# Designing a nanobody against a Streptomyces cold shock domain protein

The target is a cold shock domain-containing protein from Streptomyces: MPNTRTTSGTVLWRSPRGEFGLITPDGDGQPDLFVHRCDMATEPGAGQPAEGDAVVYELCDSARGPWARNVRKRD

The starting nanobody, numbered sequentially like the target: QVQLQESGGGLVQPGGSLRLSCAASGSSVSDLILGWYRQPPGKQREWVATIFTSGEIDYADSVKGRFAISRDNAKNTVYLQMNDLKPEDTAVYYCNAMRGYRVSWGQGTQVTVSS

This is the structural model for those sequences.
Amino acid sequence: MPNTRTTSGTVLWRSPRGEFGLITPDGDGQPDLFVHRCDMATEPGAGQPAEGDAVVYELCDSARGPWARNVRKRD
Amino acid sequence: QVQLQESGGGLVQPGGSLRLSCAASGSSVSDLILGWYRQPPGKQREWVATIFTSGEIDYADSVKGRFAISRDNAKNTVYLQMNDLKPEDTAVYYCNAMRGYRVSWGQGTQVTVSS
Repeated sequence: MPNTRTTSGTVLWRSPRGEFGLITPDGDGQPDLFVHRCDMATEPGAGQPAEGDAVVYELCDSARGPWARNVRKRD
Repeated sequence: QVQLQESGGGLVQPGGSLRLSCAASGSSVSDLILGWYRQPPGKQREWVATIFTSGEIDYADSVKGRFAISRDNAKNTVYLQMNDLKPEDTAVYYCNAMRGYRVSWGQGTQVTVSS
């Protein structure tokens, strides 16, 4: 994992059609992060992360706020 | 930034009702995806209900039929009507707002349902 901004967390919520989600980072005091479906990886045999799944992700900043990308399930 | 202030929590007997309120400032509630989440004692925070900008509503299975989310655009407030309360509904309840990628939380309000 070469990205120095990789962190871990848990999927708190996914919208009904799977378009969005929220991730609660594992670290204390870290804000919950928005994630769009296109930024979630599909794992072979497992699909995209679901509510309650442990994940790893890359933290991104933007003018619209912080968000997560390359979100994938952690074993 | 959107600021959120919850109120309406308290102690109630099983089978009782409470209505939670969440007053928003810094944005109109009509521009926000609004939700309620809860954190039971010793457990992780979990989703309860969402109302989308379109007015579409969704609920967690555990509260469907007992809880109702609503909003009042004139008062800039979102509500959670909780009926037929059970001991397992005991938690700190949090209001949440999303606008684009921005996520805002209220401070939480305690709901205790004791048998």

All structures and binding effects here come from computation, and none has been measured.

## The binder's CDR2 and CDR3

What happens when F52Y and R99G are made together? They are predicted to boost binding greatly, and this design becomes the current lead. In CDR2, Phe52 lies against the target's Trp13, Ser15 and Pro16, whereas Tyr52 sits with Trp13 and Phe20, a plausible aromatic match. Position 99 in CDR3 has no lasting contact before or after. Elsewhere, the binder's Ile33 gains the target's Phe34, while framework Arg45 loses its salt bridge to the target's Asp32. Neither mutation can take sole credit.

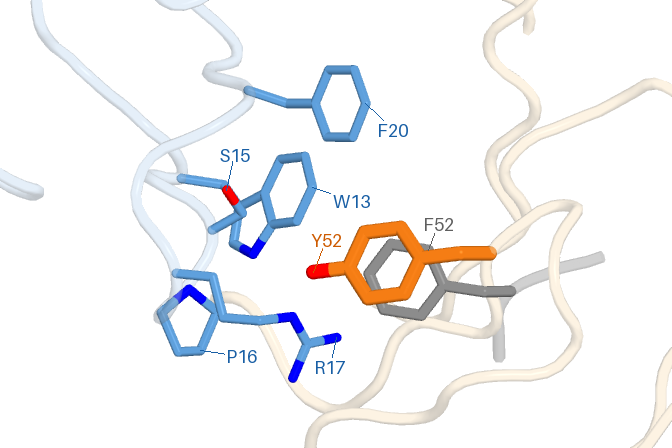
F52Y beside the target's Trp13, Pro16 and Phe20, with the old side chain gray, the new one orange and target residues blue. Dashes in these pictures mark polar contacts in a single prediction; the text follows the consensus of the predictions, so the two can differ.

How do E56I and D58A fare in CDR2? The pair is predicted to be highly damaging. In the current lead, Glu56 grazes the target's Arg17, while Asp58 forms a salt bridge with it and rests on Pro16. The variant cannot be placed reliably, perhaps because neither replacement can pair with that positive charge.

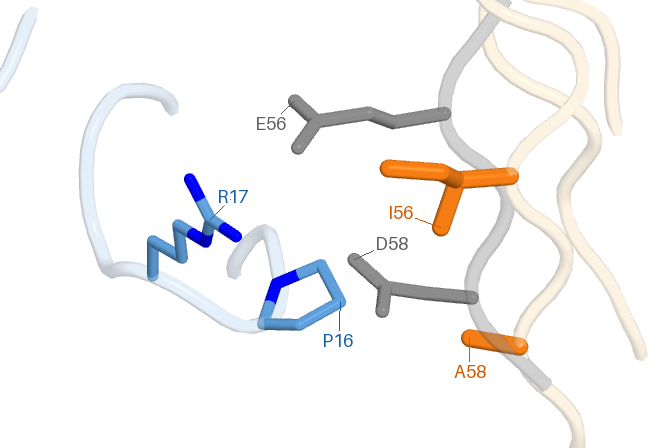
E56I and D58A near the target's Pro16 and Arg17.

What about M98T, Y101M and R102E in CDR3? The predicted effect is strongly negative, and the binding mode becomes uncertain. Met98 normally nestles among the target's Trp13, Leu22 and Phe34, Tyr101 meets Trp67, and Arg102 hydrogen-bonds to the backbone of Arg64. A shorter side chain, a lost ring and a reversed charge could each contribute.

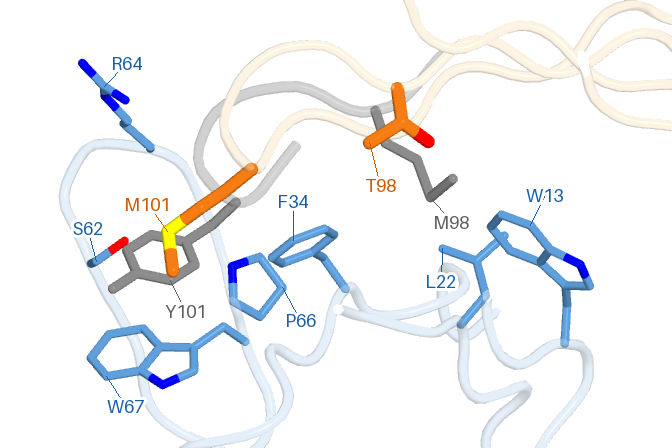
M98T and Y101M with the target's Trp13, Leu22, Phe34 and Trp67.

What does Y101F do alone? It is predicted to be tolerated, with essentially no change. Phenylalanine leans on the target's Trp67 as tyrosine does, suggesting that the hydroxyl adds little. The current lead keeps Tyr101.

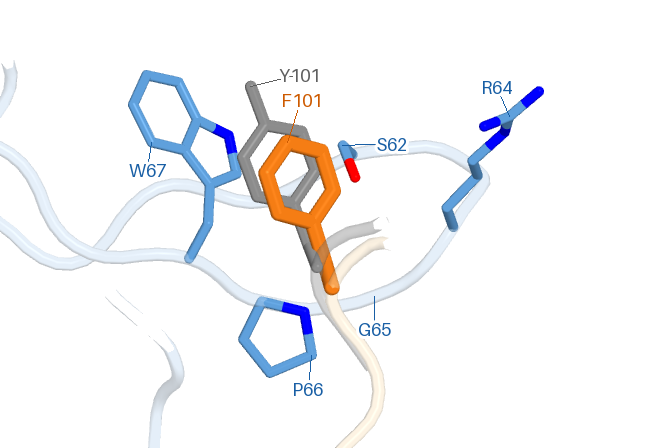
Y101F beside the target's Arg64, Pro66 and Trp67.

How does the interface respond to D58K? This mutation is predicted to diminish binding sharply, leaving no dependable model of the complex. Lysine replaces the acid that pairs with the target's Arg17, probably turning attraction into repulsion. Losing Asp58 may also explain the earlier D58A design.

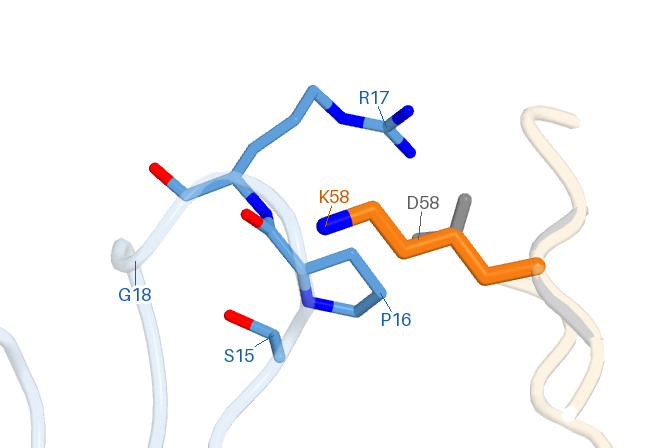
D58K, overlaid on the earlier design's pose, near the target's Pro16 and Arg17.

And G100K, in CDR3? It is predicted to be advantageous and joins the current lead. Gly100 only brushes the target's Phe34 and Arg64, and Lys100 makes just a glancing contact with Phe34. The contacts do not explain the gain.

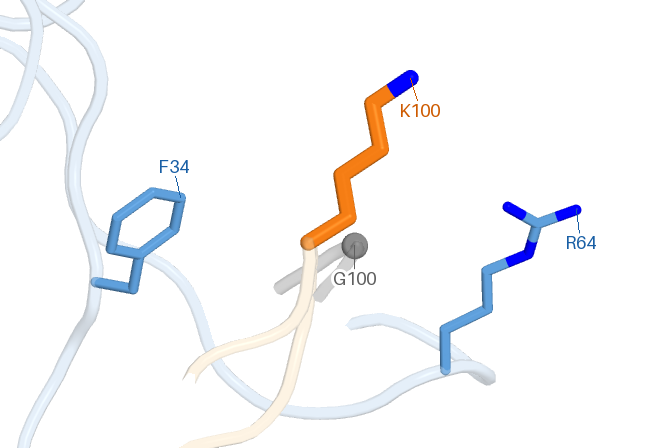
G100K with the target's Phe34 and Arg64.

## The hydrophobic patch and its rim

What comes of combining I33G, T50F and V103I? Together they are predicted to be very damaging. In CDR1, Gly33 gives up isoleucine's contacts with the target's Phe20 and Phe34. In CDR2, Phe50 keeps the target's Trp13 and adds Phe20, while the binder's Tyr52 loses Trp13. In CDR3, Ile103 retains valine's neighbors on the target: Leu22, Asp32, Leu33 and Phe34. A cavity at 33 or crowding at 50 could be responsible.

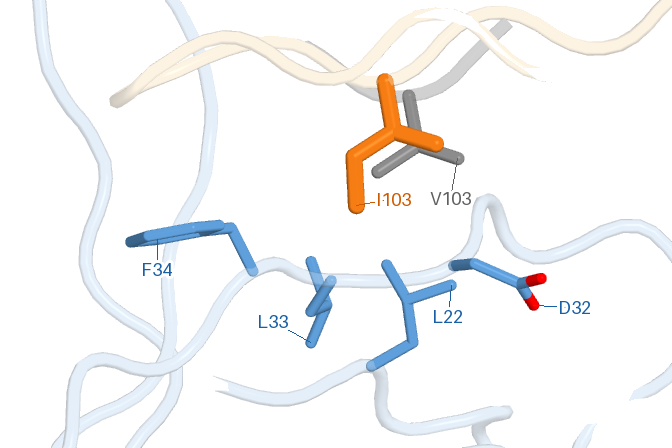
V103I among the target's Leu22, Asp32, Leu33 and Phe34.

What is the effect of Y101G? It is predicted to diminish binding. In the current lead, Tyr101 now lies against the target's Arg64, whereas glycine merely skims Pro66. Since phenylalanine was tolerated, the ring seems to be the useful part.

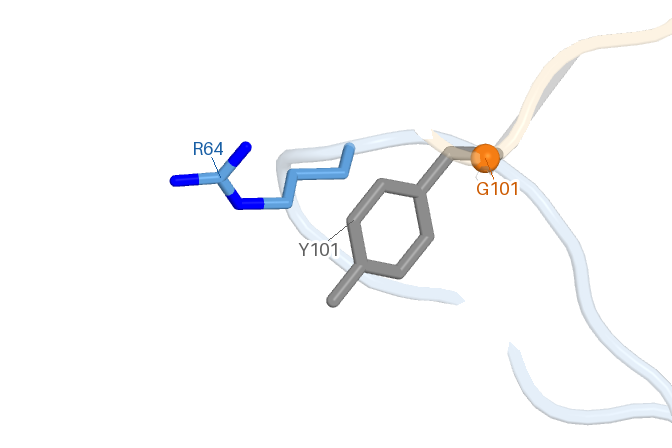
Y101G next to the target's Arg64.

How do K100Y and V103W play out? Their predicted effect is severely negative, with no trustworthy placement of the nanobody. Lys100 has only a light contact with the target's Phe34, but Val103 is surrounded by target residues. Tryptophan may be too large there, although the pair also removes a favorable lysine.

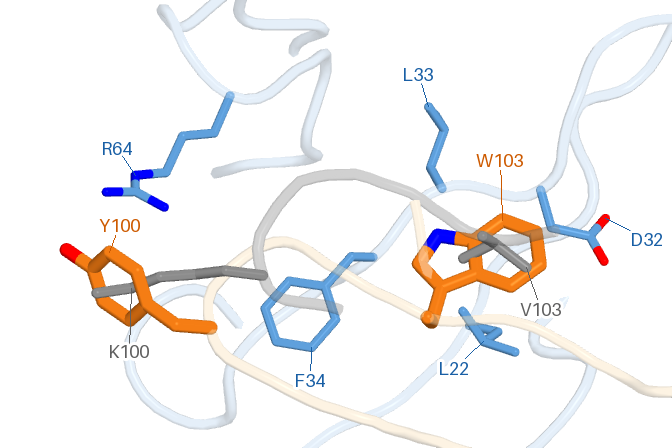
K100Y and V103W with the target's Leu22, Asp32, Phe34 and Arg64.

What does I33L change? Very little, as it is predicted to be tolerated. Leucine preserves the contacts with the target's Phe20 and Phe34 and also reaches Trp13. Either aliphatic side chain appears to suit these rings, and Ile33 stays.

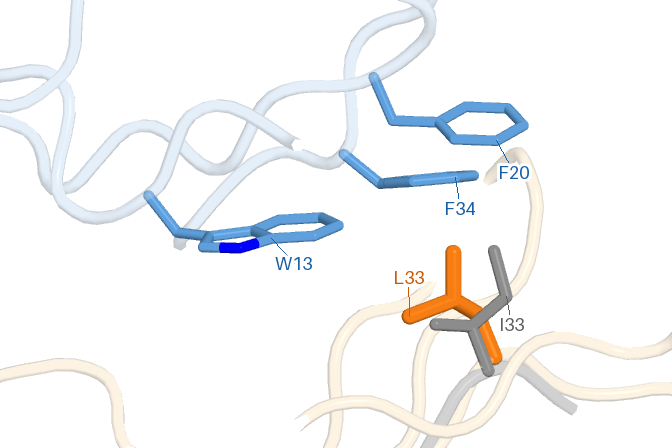
I33L against the target's Trp13, Phe20 and Phe34.

Where do I33E, T50I and Y101H take the design? They are predicted to diminish binding substantially. Glu33 keeps the target's Phe20 but loses Phe34. Ile50 adds Phe20, and the binder's Tyr52 again loses Trp13. His101 gains hydrogen bonds to the target's Ser62 and Gly65 backbone. These may be outweighed by placing a charge against aromatic rings or by crowding at 50.

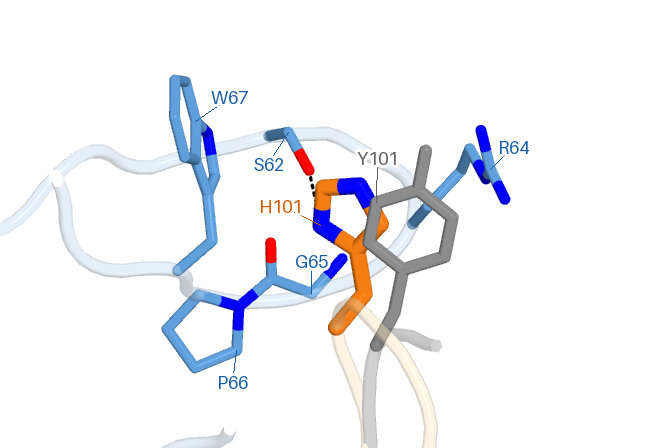
Y101H with the target's Ser62, Arg64, Gly65 and Trp67.

What follows from T50D with Y101K? The combination is predicted to be deeply damaging, and its docking is uncertain. Thr50 normally touches the target's Trp13, and Tyr101 its Arg64. An acid against tryptophan and a lysine near arginine are both plausible mismatches.

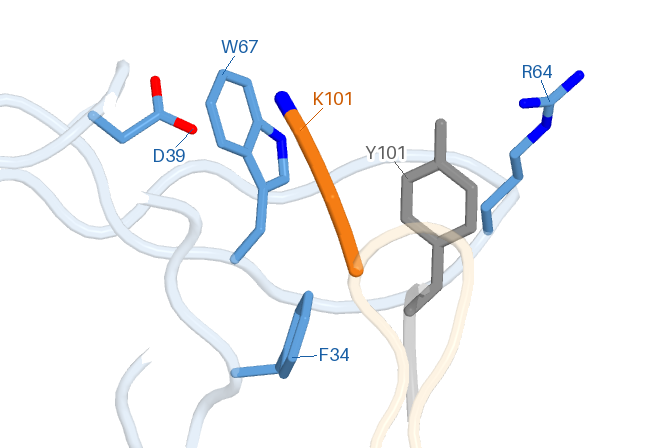
Y101K near the target's Phe34, Arg64 and Trp67.

How about V103K by itself? The predicted effect is strongly negative, and no convincing complex emerges. The target's Asp32 might seem a partner for lysine, but Val103 also sits against Leu22, Leu33 and Phe34. A long, charged side chain probably fits poorly in this largely hydrophobic niche.

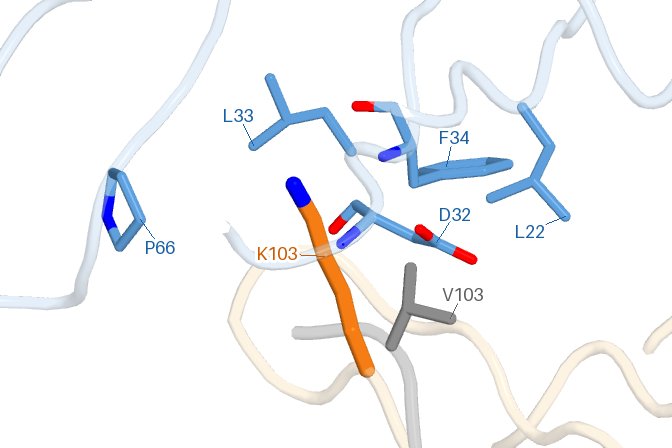
V103K, overlaid on the earlier design's pose, among the target's Leu22, Asp32, Leu33 and Phe34.

What do D58R and Y101W bring? They are predicted to diminish binding drastically, leaving the orientation unresolved. Asp58 rests on the target's Pro16, and Tyr101 on Arg64. The positive charge at 58 echoes D58K and could suffice to explain the loss, so tryptophan at 101 cannot be judged separately.

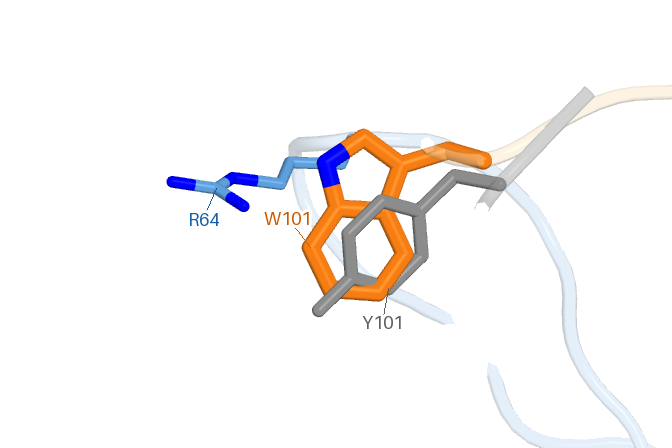
Y101W, overlaid on the earlier design's pose, beside the target's Arg64.

And the two asparagines of G99N and Y101N? This design is predicted to be damaging. Asn99, like glycine, just grazes the target's Phe34. Asn101 trades tyrosine's packing against the target's Arg64 for faint contacts along the Ser62 to Trp67 stretch, consistent with a preference for a ring.

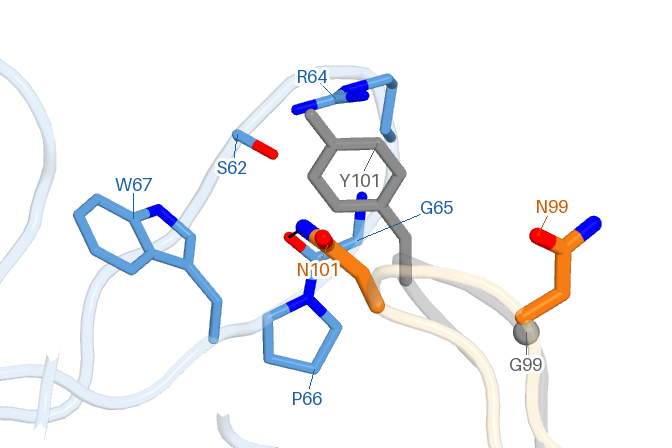
G99N and Y101N with the target's Ser62, Arg64, Pro66 and Trp67.

## CDR2 and the target's Arg17 loop

What does E56W do? It is predicted to be tolerated, making no real difference. Both glutamate and tryptophan only brush the target's Arg17, so the acid seems dispensable here. Glu56 remains in the current lead.

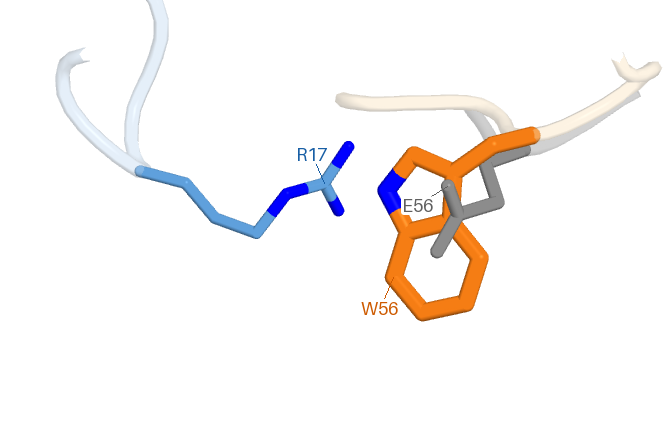
E56W beside the target's Arg17.

How do T50H and Y52P perform? They are predicted to be highly damaging. His50 still meets the target's Trp13, but Pro52 loses tyrosine's contacts with Trp13 and Phe20. The missing ring is a likely cause, and proline may also distort the binder's backbone.

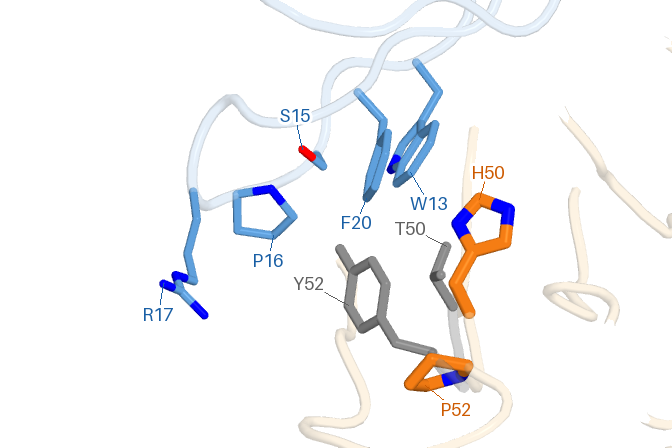
T50H and Y52P with the target's Trp13, Pro16 and Phe20.

What results from T53P, E56R and G99R? The trio is predicted to boost binding and becomes the current lead. Arg56 forms a salt bridge with the target's Glu19 and lies against Arg17, despite their like charges. Position 53 in CDR2 still has no stable contact, and the restored Arg99 only skims the target's Phe34. The binder's Lys100 now reaches the target's Trp67. The salt bridge is an appealing explanation, but no design isolates it.

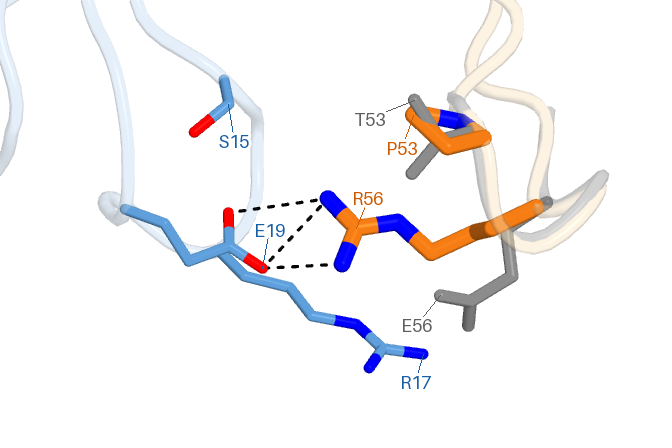
T53P and E56R near the target's Ser15, Arg17 and Glu19.

## What this target wants

That last design is the best overall. It carries F52Y, T53P, E56R and G100K, with a confidently modelled interface and far better predicted binding than the starting nanobody.

Its sequence is: QVQLQESGGGLVQPGGSLRLSCAASGSSVSDLILGWYRQPPGKQREWVATIYPSGRIDYADSVKGRFAISRDNAKNTVYLQMNDLKPEDTAVYYCNAMRKYRVSWGQGTQVTVSS

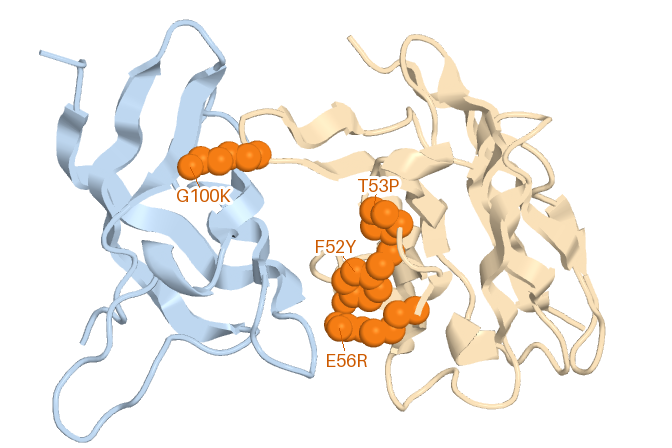
The final complex, with the target pale blue, the binder pale orange and side chains that differ from the start as orange spheres.

The predictions favor hydrophobic cover over the target's Trp13, Phe20, Leu22 and Phe34. On the binder, that means isoleucine or leucine at 33, tyrosine at 52, Met98 and a compact Val103. Thr50 is worth keeping, since every design replacing it fares much worse, though always alongside other mutations. The binder's framework residues Tyr37, Arg45, Trp47 and Trp105, never varied here, extend this surface over the target's Leu12, Trp13, Pro16 and Leu22.

Around the rim, the predictions favor tyrosine or phenylalanine at binder position 101, facing the target's Arg64 and Trp67, along with Lys100 and Asp58. Position 56 is more permissive, and arginine there can reach the target's Glu19.

They argue most directly against lysine at 58 or 103 and against stripping the ring from 101. On the weaker evidence of combined mutations, they also disfavor acids at 33 or 50, glycine at 33, proline at 52 and extra bulk at 50 or 103.